# Nanobody substitutions at the surface of a fungal ribosomal protein/NADH dehydrogenase domain

The surface covered by this nanobody (VHH) consisted mainly of a helical face and the neighbouring strands of a fungal ribosomal protein/NADH dehydrogenase domain-containing protein. All structures and changes in binding described here were predicted, and none was measured.

Target sequence: MSTKYAFNKGLREVRFLFCQSSEQSAAVRSFITRAYPTMKRNNPSIPILIREAAGTQPKIYARYERGTEKSHSLEGLTDKQIEDTVTGLVQ

Starting binder sequence: QLQLVESGGGLVQAGGSLRLSCTASGSILDAGWFRQGPGKEREFVAYISRSGTTTYYADSVKGRFTISRDNAKNTLYLQMNSLKSEDTAVYYCAALGRRGGDLYLVWGKGTRVTVSS

In silico complex, binder last:
Amino acid sequence: MSTKYAFNKGLREVRFLFCQSSEQSAAVRSFITRAYPTMKRNNPSIPILIREAAGTQPKIYARYERGTEKSHSLEGLTDKQIEDTVTGLVQ
Amino acid sequence: QLQLVESGGGLVQAGGSLRLSCTASGSILDAGWFRQGPGKEREFVAYISRSGTTTYYADSVKGRFTISRDNAKNTLYLQMNSLKSEDTAVYYCAALGRRGGDLYLVWGKGTRVTVSS
């Protein structure tokens, strides 16, 4: 079993928000397409929601136990920088 | 319901080439190829954006594999050159489909590639 994207025990939900067609979200779509299968396989009980809306700036939300939530803008980041940001939020 | 069907797998000698195809039953957004080798987890191979202008490759295949698409045919391709025995795997295409405001990832059933040394 790969340890990549092994989520923190307190993590309850991950949510990606972005615009499916905009240039500012292209890196987010690239990351999700390549990484979602591994994230879901390694963390089958944690919902990973993929939301799109026209004109929406790309963002990730992580919800933890006790209702604590953190978020981070993904605007302007490359696919690799997005991976680093997601890793920092979910591990 | 969106369906994906891979084809083009087979037996090939190391150093050889093979081209995989993935035909979708309808329009697909961003897409990619994954593979699962014997005794291994499924791993990412290549990504292509909806327009085909952005691609991304796993380090293990960069420079040897090329992903492409033909949107008029709803078809995704993977050109595999300079094949190695470690490329032996079942190859799966995957694509983002849309349902309302949500995206979901759809998988094909896979096509087997065996690289003999």

Numbering is sequential along each chain and follows no antibody scheme. On the helical face, binder Y47 lay against target R29, S30 and T33, and binder D30 and E41 formed salt bridges with target R29 and R41. Along a strand, binder G101 and L103 made backbone hydrogen bonds with target E52 and I50. Each mutant was built from, and compared with, the best design so far. All substitutions were in the binder.

## Y47→N

Y47→N put a small amide in place of the ring lying against target R29, S30 and T33. Once it was introduced, the binder was predicted to bind about as before, and the starting design was kept. N47 touched target S30 and T33 and hydrogen-bonded to S30, which may have offset the lost ring.

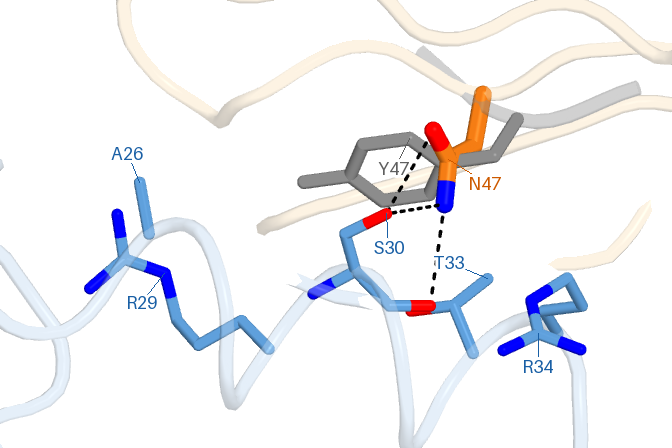
Y47→N beside target R29, S30 and T33, with the old side chain in gray, the new one in orange and target residues in blue. Throughout, dashed lines are the polar contacts of just the one model drawn; the discussion ignores those that don't recur across predictions.

## R98→N and L105→Y

R98→N replaced an arginine bonded to target Q20 and E52, and L105→Y enlarged a leucine resting on target P37. In the calculations, the pair appeared neutral and was not retained. N98 still bonded to target Q20 but lacked the salt bridge, while Y105 reached target I32, T33, Y36 and I50. A gain and a loss may have cancelled.

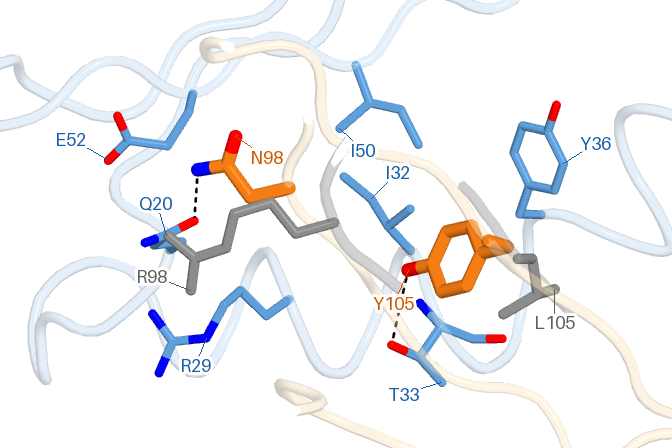
R98→N and L105→Y with target Q20, T33, Y36, I50 and E52.

## A31→T and L105→F

A31→T altered a residue that grazed target T33, and L105→F replaced the leucine on target P37. With both, predicted binding improved greatly, and this mutant became the best design so far. T31 remained marginal, whereas F105 lay against target T33, Y36 and P37. Broader packing by the ring was a plausible cause, although neither substitution was tested alone.

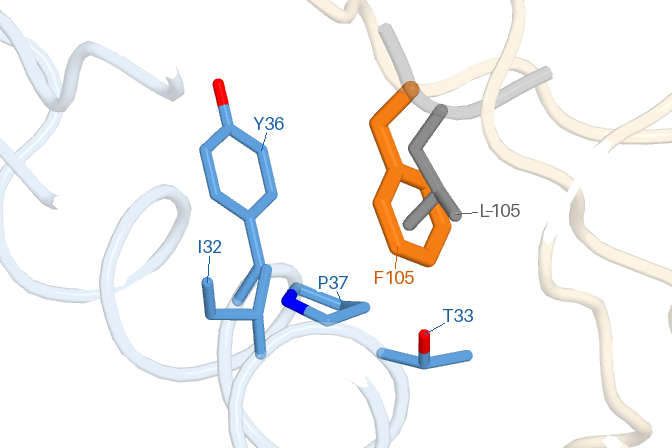
L105→F with target I32, T33, Y36 and P37.

## Y47→E and F105→V

Y47→E placed an acid where tyrosine met target R29, S30 and T33, and F105→V shrank the residue on target T33, Y36 and P37. Following these substitutions, the modelled complex showed severely impaired binding. The binder could not be placed reliably, so its contacts were unknown. Removing both rings may have cost too much packing.

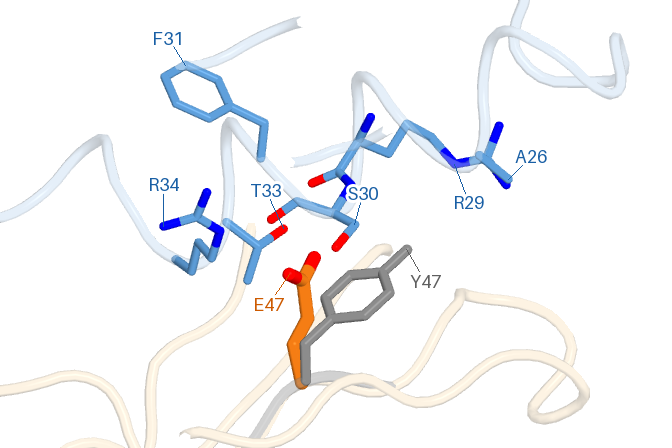
Y47→E near target R29, S30 and T33, with the mutant laid onto the earlier design's pose.

## D30→E

D30→E lengthened the acid paired with target R29. The predicted interaction was essentially unaffected, and aspartate was kept. E30 formed the same salt bridge, suggesting that either length could deliver the charge.

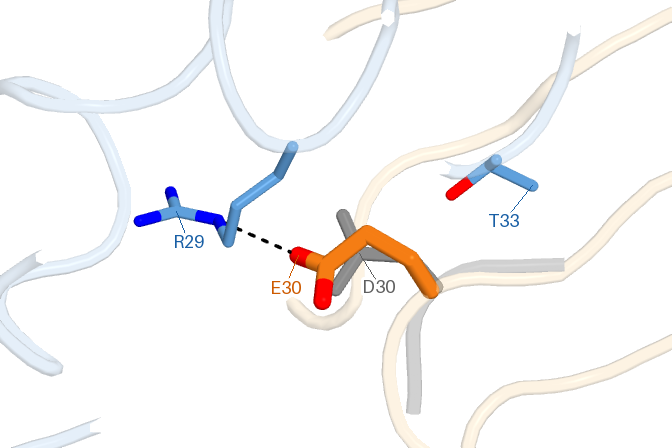
D30→E with target R29 and T33.

## L96→F

L96→F enlarged a leucine that only brushed target T33 and I50. Once phenylalanine was in place, the binder was predicted to bind more tightly, and the substitution was carried forward. F96 settled against target I32, T33, Y36 and I50, between helix and strand. Its flat, nonpolar ring probably filled this largely hydrophobic patch well enough to outweigh losses elsewhere, including the hydrogen bond from binder R98 to target Q20.

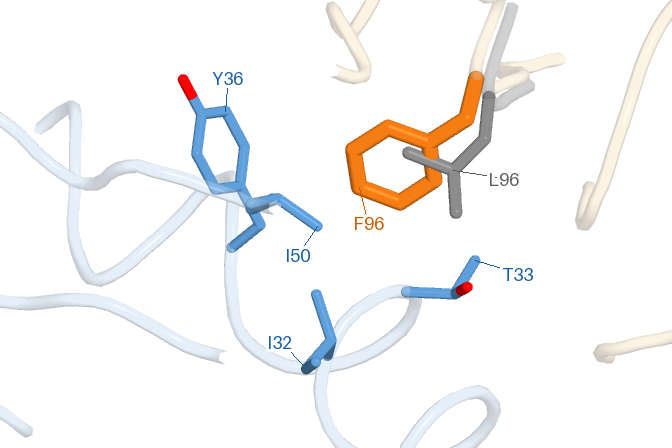
L96→F with target I32, T33, Y36 and I50.

## D102→W

D102→W exchanged the acid paired with target R51 for a large aromatic residue. According to the model, it appeared neutral, and D102 stayed. W102 spread over target L49, I50 and R51, so added packing may have compensated for the salt bridge.

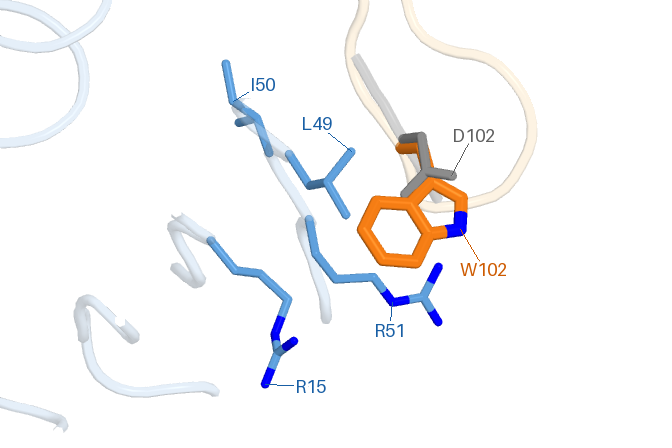
D102→W with target L49, I50 and R51.

## Y47→S and R98→H

Y47→S removed the ring on target R29, S30 and T33, and R98→H replaced the salt-bridge partner of target E52. With this pair, predicted binding weakened. S47 touched only target T33, H98 made a hydrogen bond to target E52, and binder D30 lost its salt bridge to target R29. Both reduced packing and poorer charge pairing could have contributed.

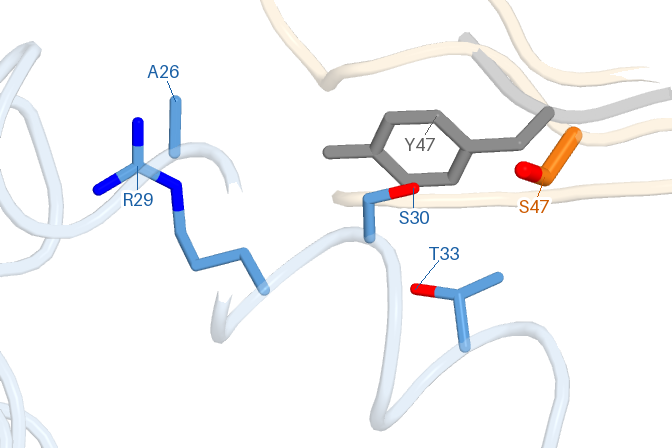
Y47→S with target R29, S30 and T33.

## Y56→T and F96→Q

Y56→T shortened a residue resting on target R34, and F96→Q put an amide in place of the ring on target I32, T33, Y36 and I50. Following these changes, the complex showed much poorer computed binding. T56 and Q96 hydrogen-bonded to target S30 and T33, respectively, and binder D30 parted from target R29. The new polar bonds apparently could not make up for the lost contacts.

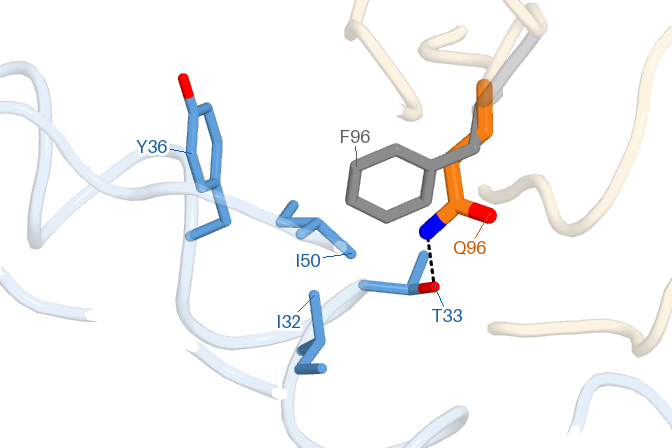
F96→Q with target I32, T33, Y36 and I50.

## F96→L and F105→A

F96→L returned leucine to the hydrophobic patch, and F105→A removed the ring on target Y36 and P37. The predicted interaction suffered heavily. L96 only skimmed the patch, although A105 still met target T33, Y36 and P37. Binder F34, E41 and F44 also lost contacts, suggesting that the smaller side chains let the binder shift on the helical face.

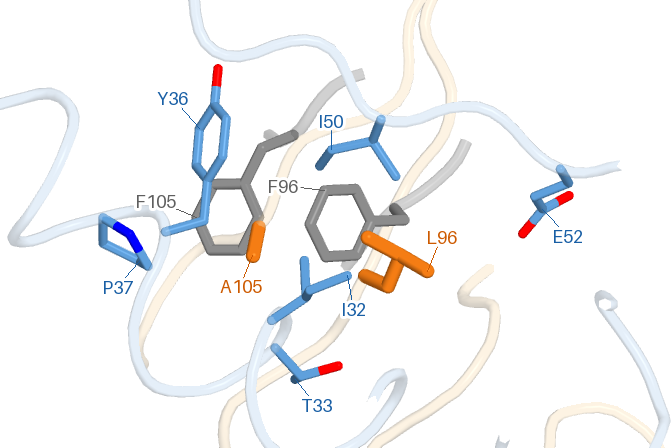
F96→L and F105→A with target I32, T33, Y36, P37 and I50.

## F96→D

F96→D substituted a short acid for the ring on target I32, T33, Y36 and I50. Once it was made, the binder was expected to bind far more loosely. It took a different pose, in which D96 paired with target K40. Burying a charge in the hydrophobic patch was probably too costly.

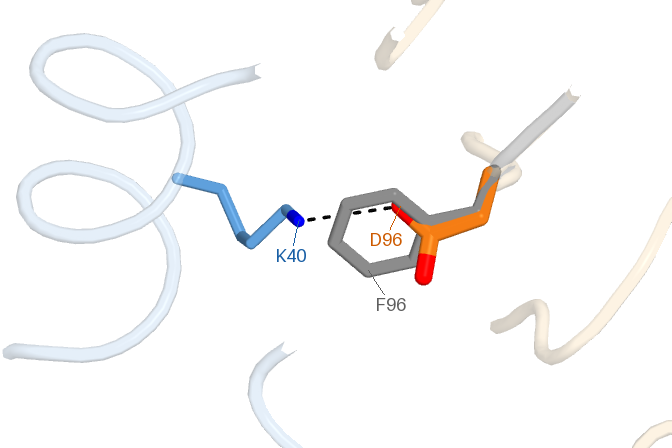
F96→D and target K40, with the earlier binder laid onto the new pose.

## R50→K and L103→F

R50→K changed an arginine that, in the best design so far, bonded to the backbone of target Q20, paired with target E52 and sat near the like charge of target R29. L103→F enlarged a leucine that touched target I50 and E52 and shared a backbone hydrogen bond with the former. In the calculations, the pair appeared to compromise binding severely.

K50 held no stable contact, and F103 touched target F18, Q20, I50 and E52 but lost the backbone bond. The ring may have disturbed the strand pairing, though its effect could not be separated from that of the lysine.

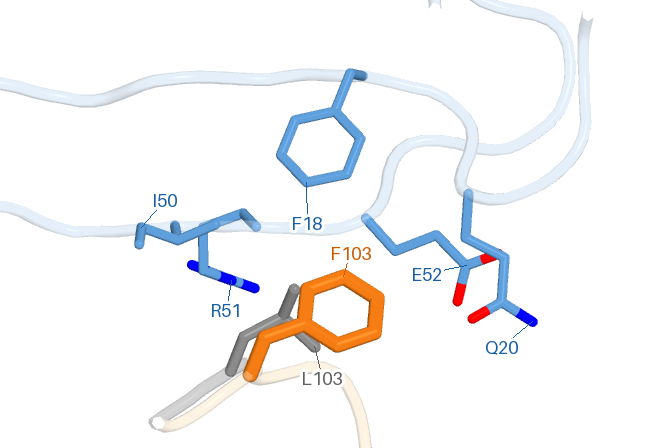
L103→F with target F18, Q20, I50 and E52.

## Y47→L and L103→K

Y47→L replaced the ring on target R29, S30 and T33, and L103→K put a charge where leucine met target I50 and E52. With both, predicted binding weakened sharply. No dependable pose emerged, so contacts could not explain the result.

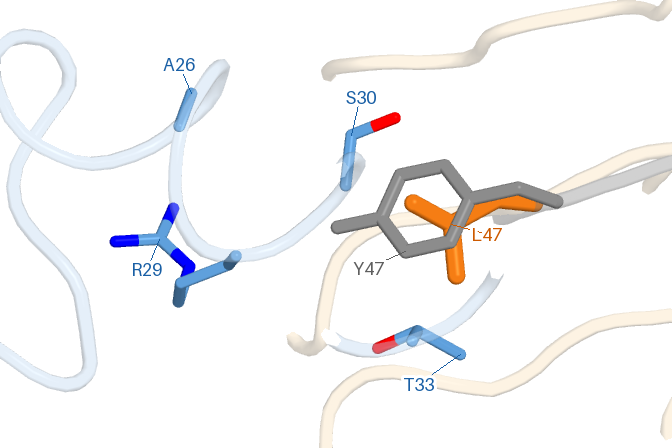
Y47→L with target R29, S30 and T33.

## F96→Y and F105→W

F96→Y added a hydroxyl to the ring in the hydrophobic patch, and F105→W enlarged the ring on target Y36 and P37. Following these substitutions, the modelled complex showed greatly impaired binding. W105 lay against target T33, Y36 and P37, but Y96 made only glancing contact with target R29 and T33. The hydroxyl, the bulkier tryptophan or both may have kept it out of the patch.

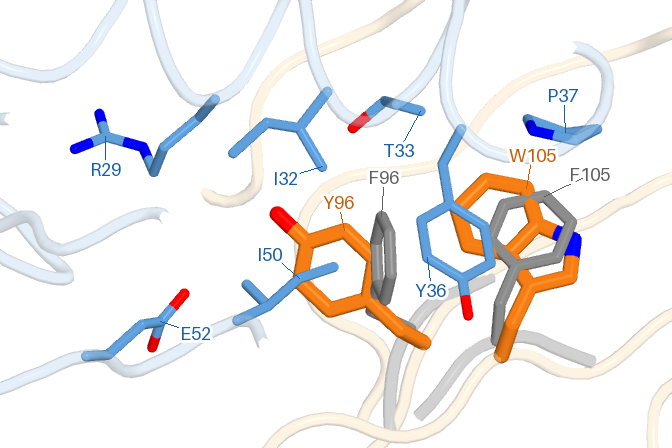
F96→Y and F105→W with target R29, T33, Y36, P37 and I50.

## F96→H

F96→H put a smaller, polar ring in place of the one on target I32, T33, Y36 and I50. The computed interaction suffered badly. H96 touched and hydrogen-bonded to target T33 alone, suggesting that an aromatic ring also had to be nonpolar to suit this site.

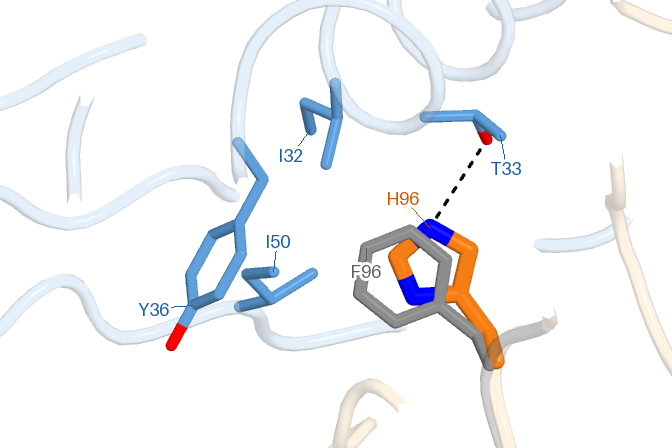
F96→H with target I32, T33, Y36 and I50.

## T31→A and R50→S

T31→A restored alanine at a position that grazed target T33. R50→S removed the arginine that engaged target Q20 and E52 while lying near target R29. Once both were introduced, the binder was predicted to bind more tightly, and this mutant became the best design so far.

A31 stayed peripheral, binder S50 and D30 both hydrogen-bonded to target Q20, and binder R98 gained packing against target E52. Relief of repulsion from target R29, which lysine would not have offered, may have outweighed the lost salt bridge. The two substitutions were not tested separately.

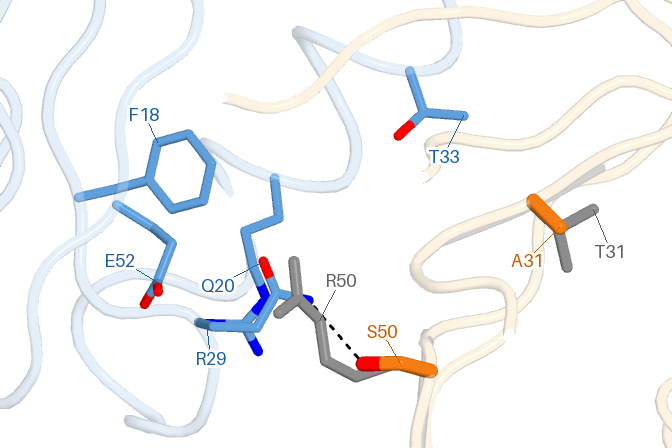
T31→A and R50→S with target Q20, R29, T33 and E52.

## F96→Y

F96→Y, this time alone, added a hydroxyl to the ring on target I32, T33, Y36 and I50. According to the model, it appeared to compromise binding strongly. Y96 retained only target T33 and I50, and binder S50 lost its bond to target Q20. The patch probably had neither room nor a suitable partner for the hydroxyl.

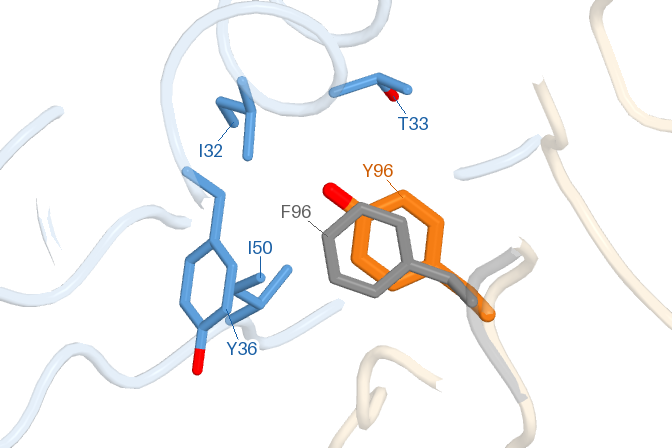
F96→Y with target I32, T33, Y36 and I50.

## F96→L and L103→I

F96→L took the ring out of the hydrophobic patch, and L103→I altered the branching of the residue on target F18, I50 and E52. With this pair, predicted binding weakened greatly. I103 preserved the leucine's contacts, including the backbone bond, whereas L96 scarcely reached target T33. Binder D30 and S50 also lost their bonds to target Q20. The vacated patch was the likelier cause, in keeping with the result of L96→F alone.

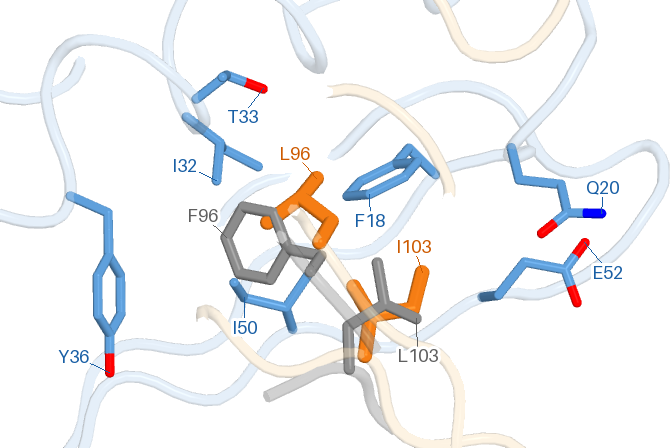
F96→L and L103→I with target F18, T33, Y36, I50 and E52.

## The final design and what the predictions favored

The best design overall came from the T31→A and R50→S mutant. It differed from the start by R50→S, L96→F and L105→F, was predicted to bind far better, and had a confidently modelled interface.

Final binder sequence: QLQLVESGGGLVQAGGSLRLSCTASGSILDAGWFRQGPGKEREFVAYISSSGTTTYYADSVKGRFTISRDNAKNTLYLQMNSLKSEDTAVYYCAAFGRRGGDLYFVWGKGTRVTVSS

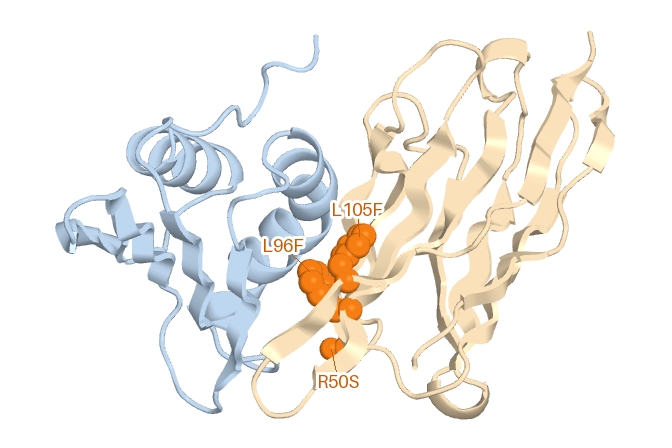
The whole final complex, with the target in pale blue, the binder in pale orange and side chains that differ from the start as orange spheres.

The predictions most clearly favored phenylalanine at binder position 96, against target I32, T33, Y36 and I50. Leucine, tyrosine, histidine and aspartate were each poorer in single comparisons. The preferred designs also had phenylalanine at binder position 105, over target Y36 and P37, and the best had a small, uncharged serine at position 50, beside target Q20. Both of these preferences rested on paired substitutions.

Around this core, the favored binder kept L103 and G101 paired with the target strand, Y47 on the helix, and D30, E41 and R98 opposite complementary target charges. It tolerated glutamate at position 30, asparagine at 47 and tryptophan at 102. The predictions argued against polar or charged groups in the hydrophobic patch and, less certainly, against small residues at binder position 105, bulk or charge at 103, and a positive side chain close to target R29.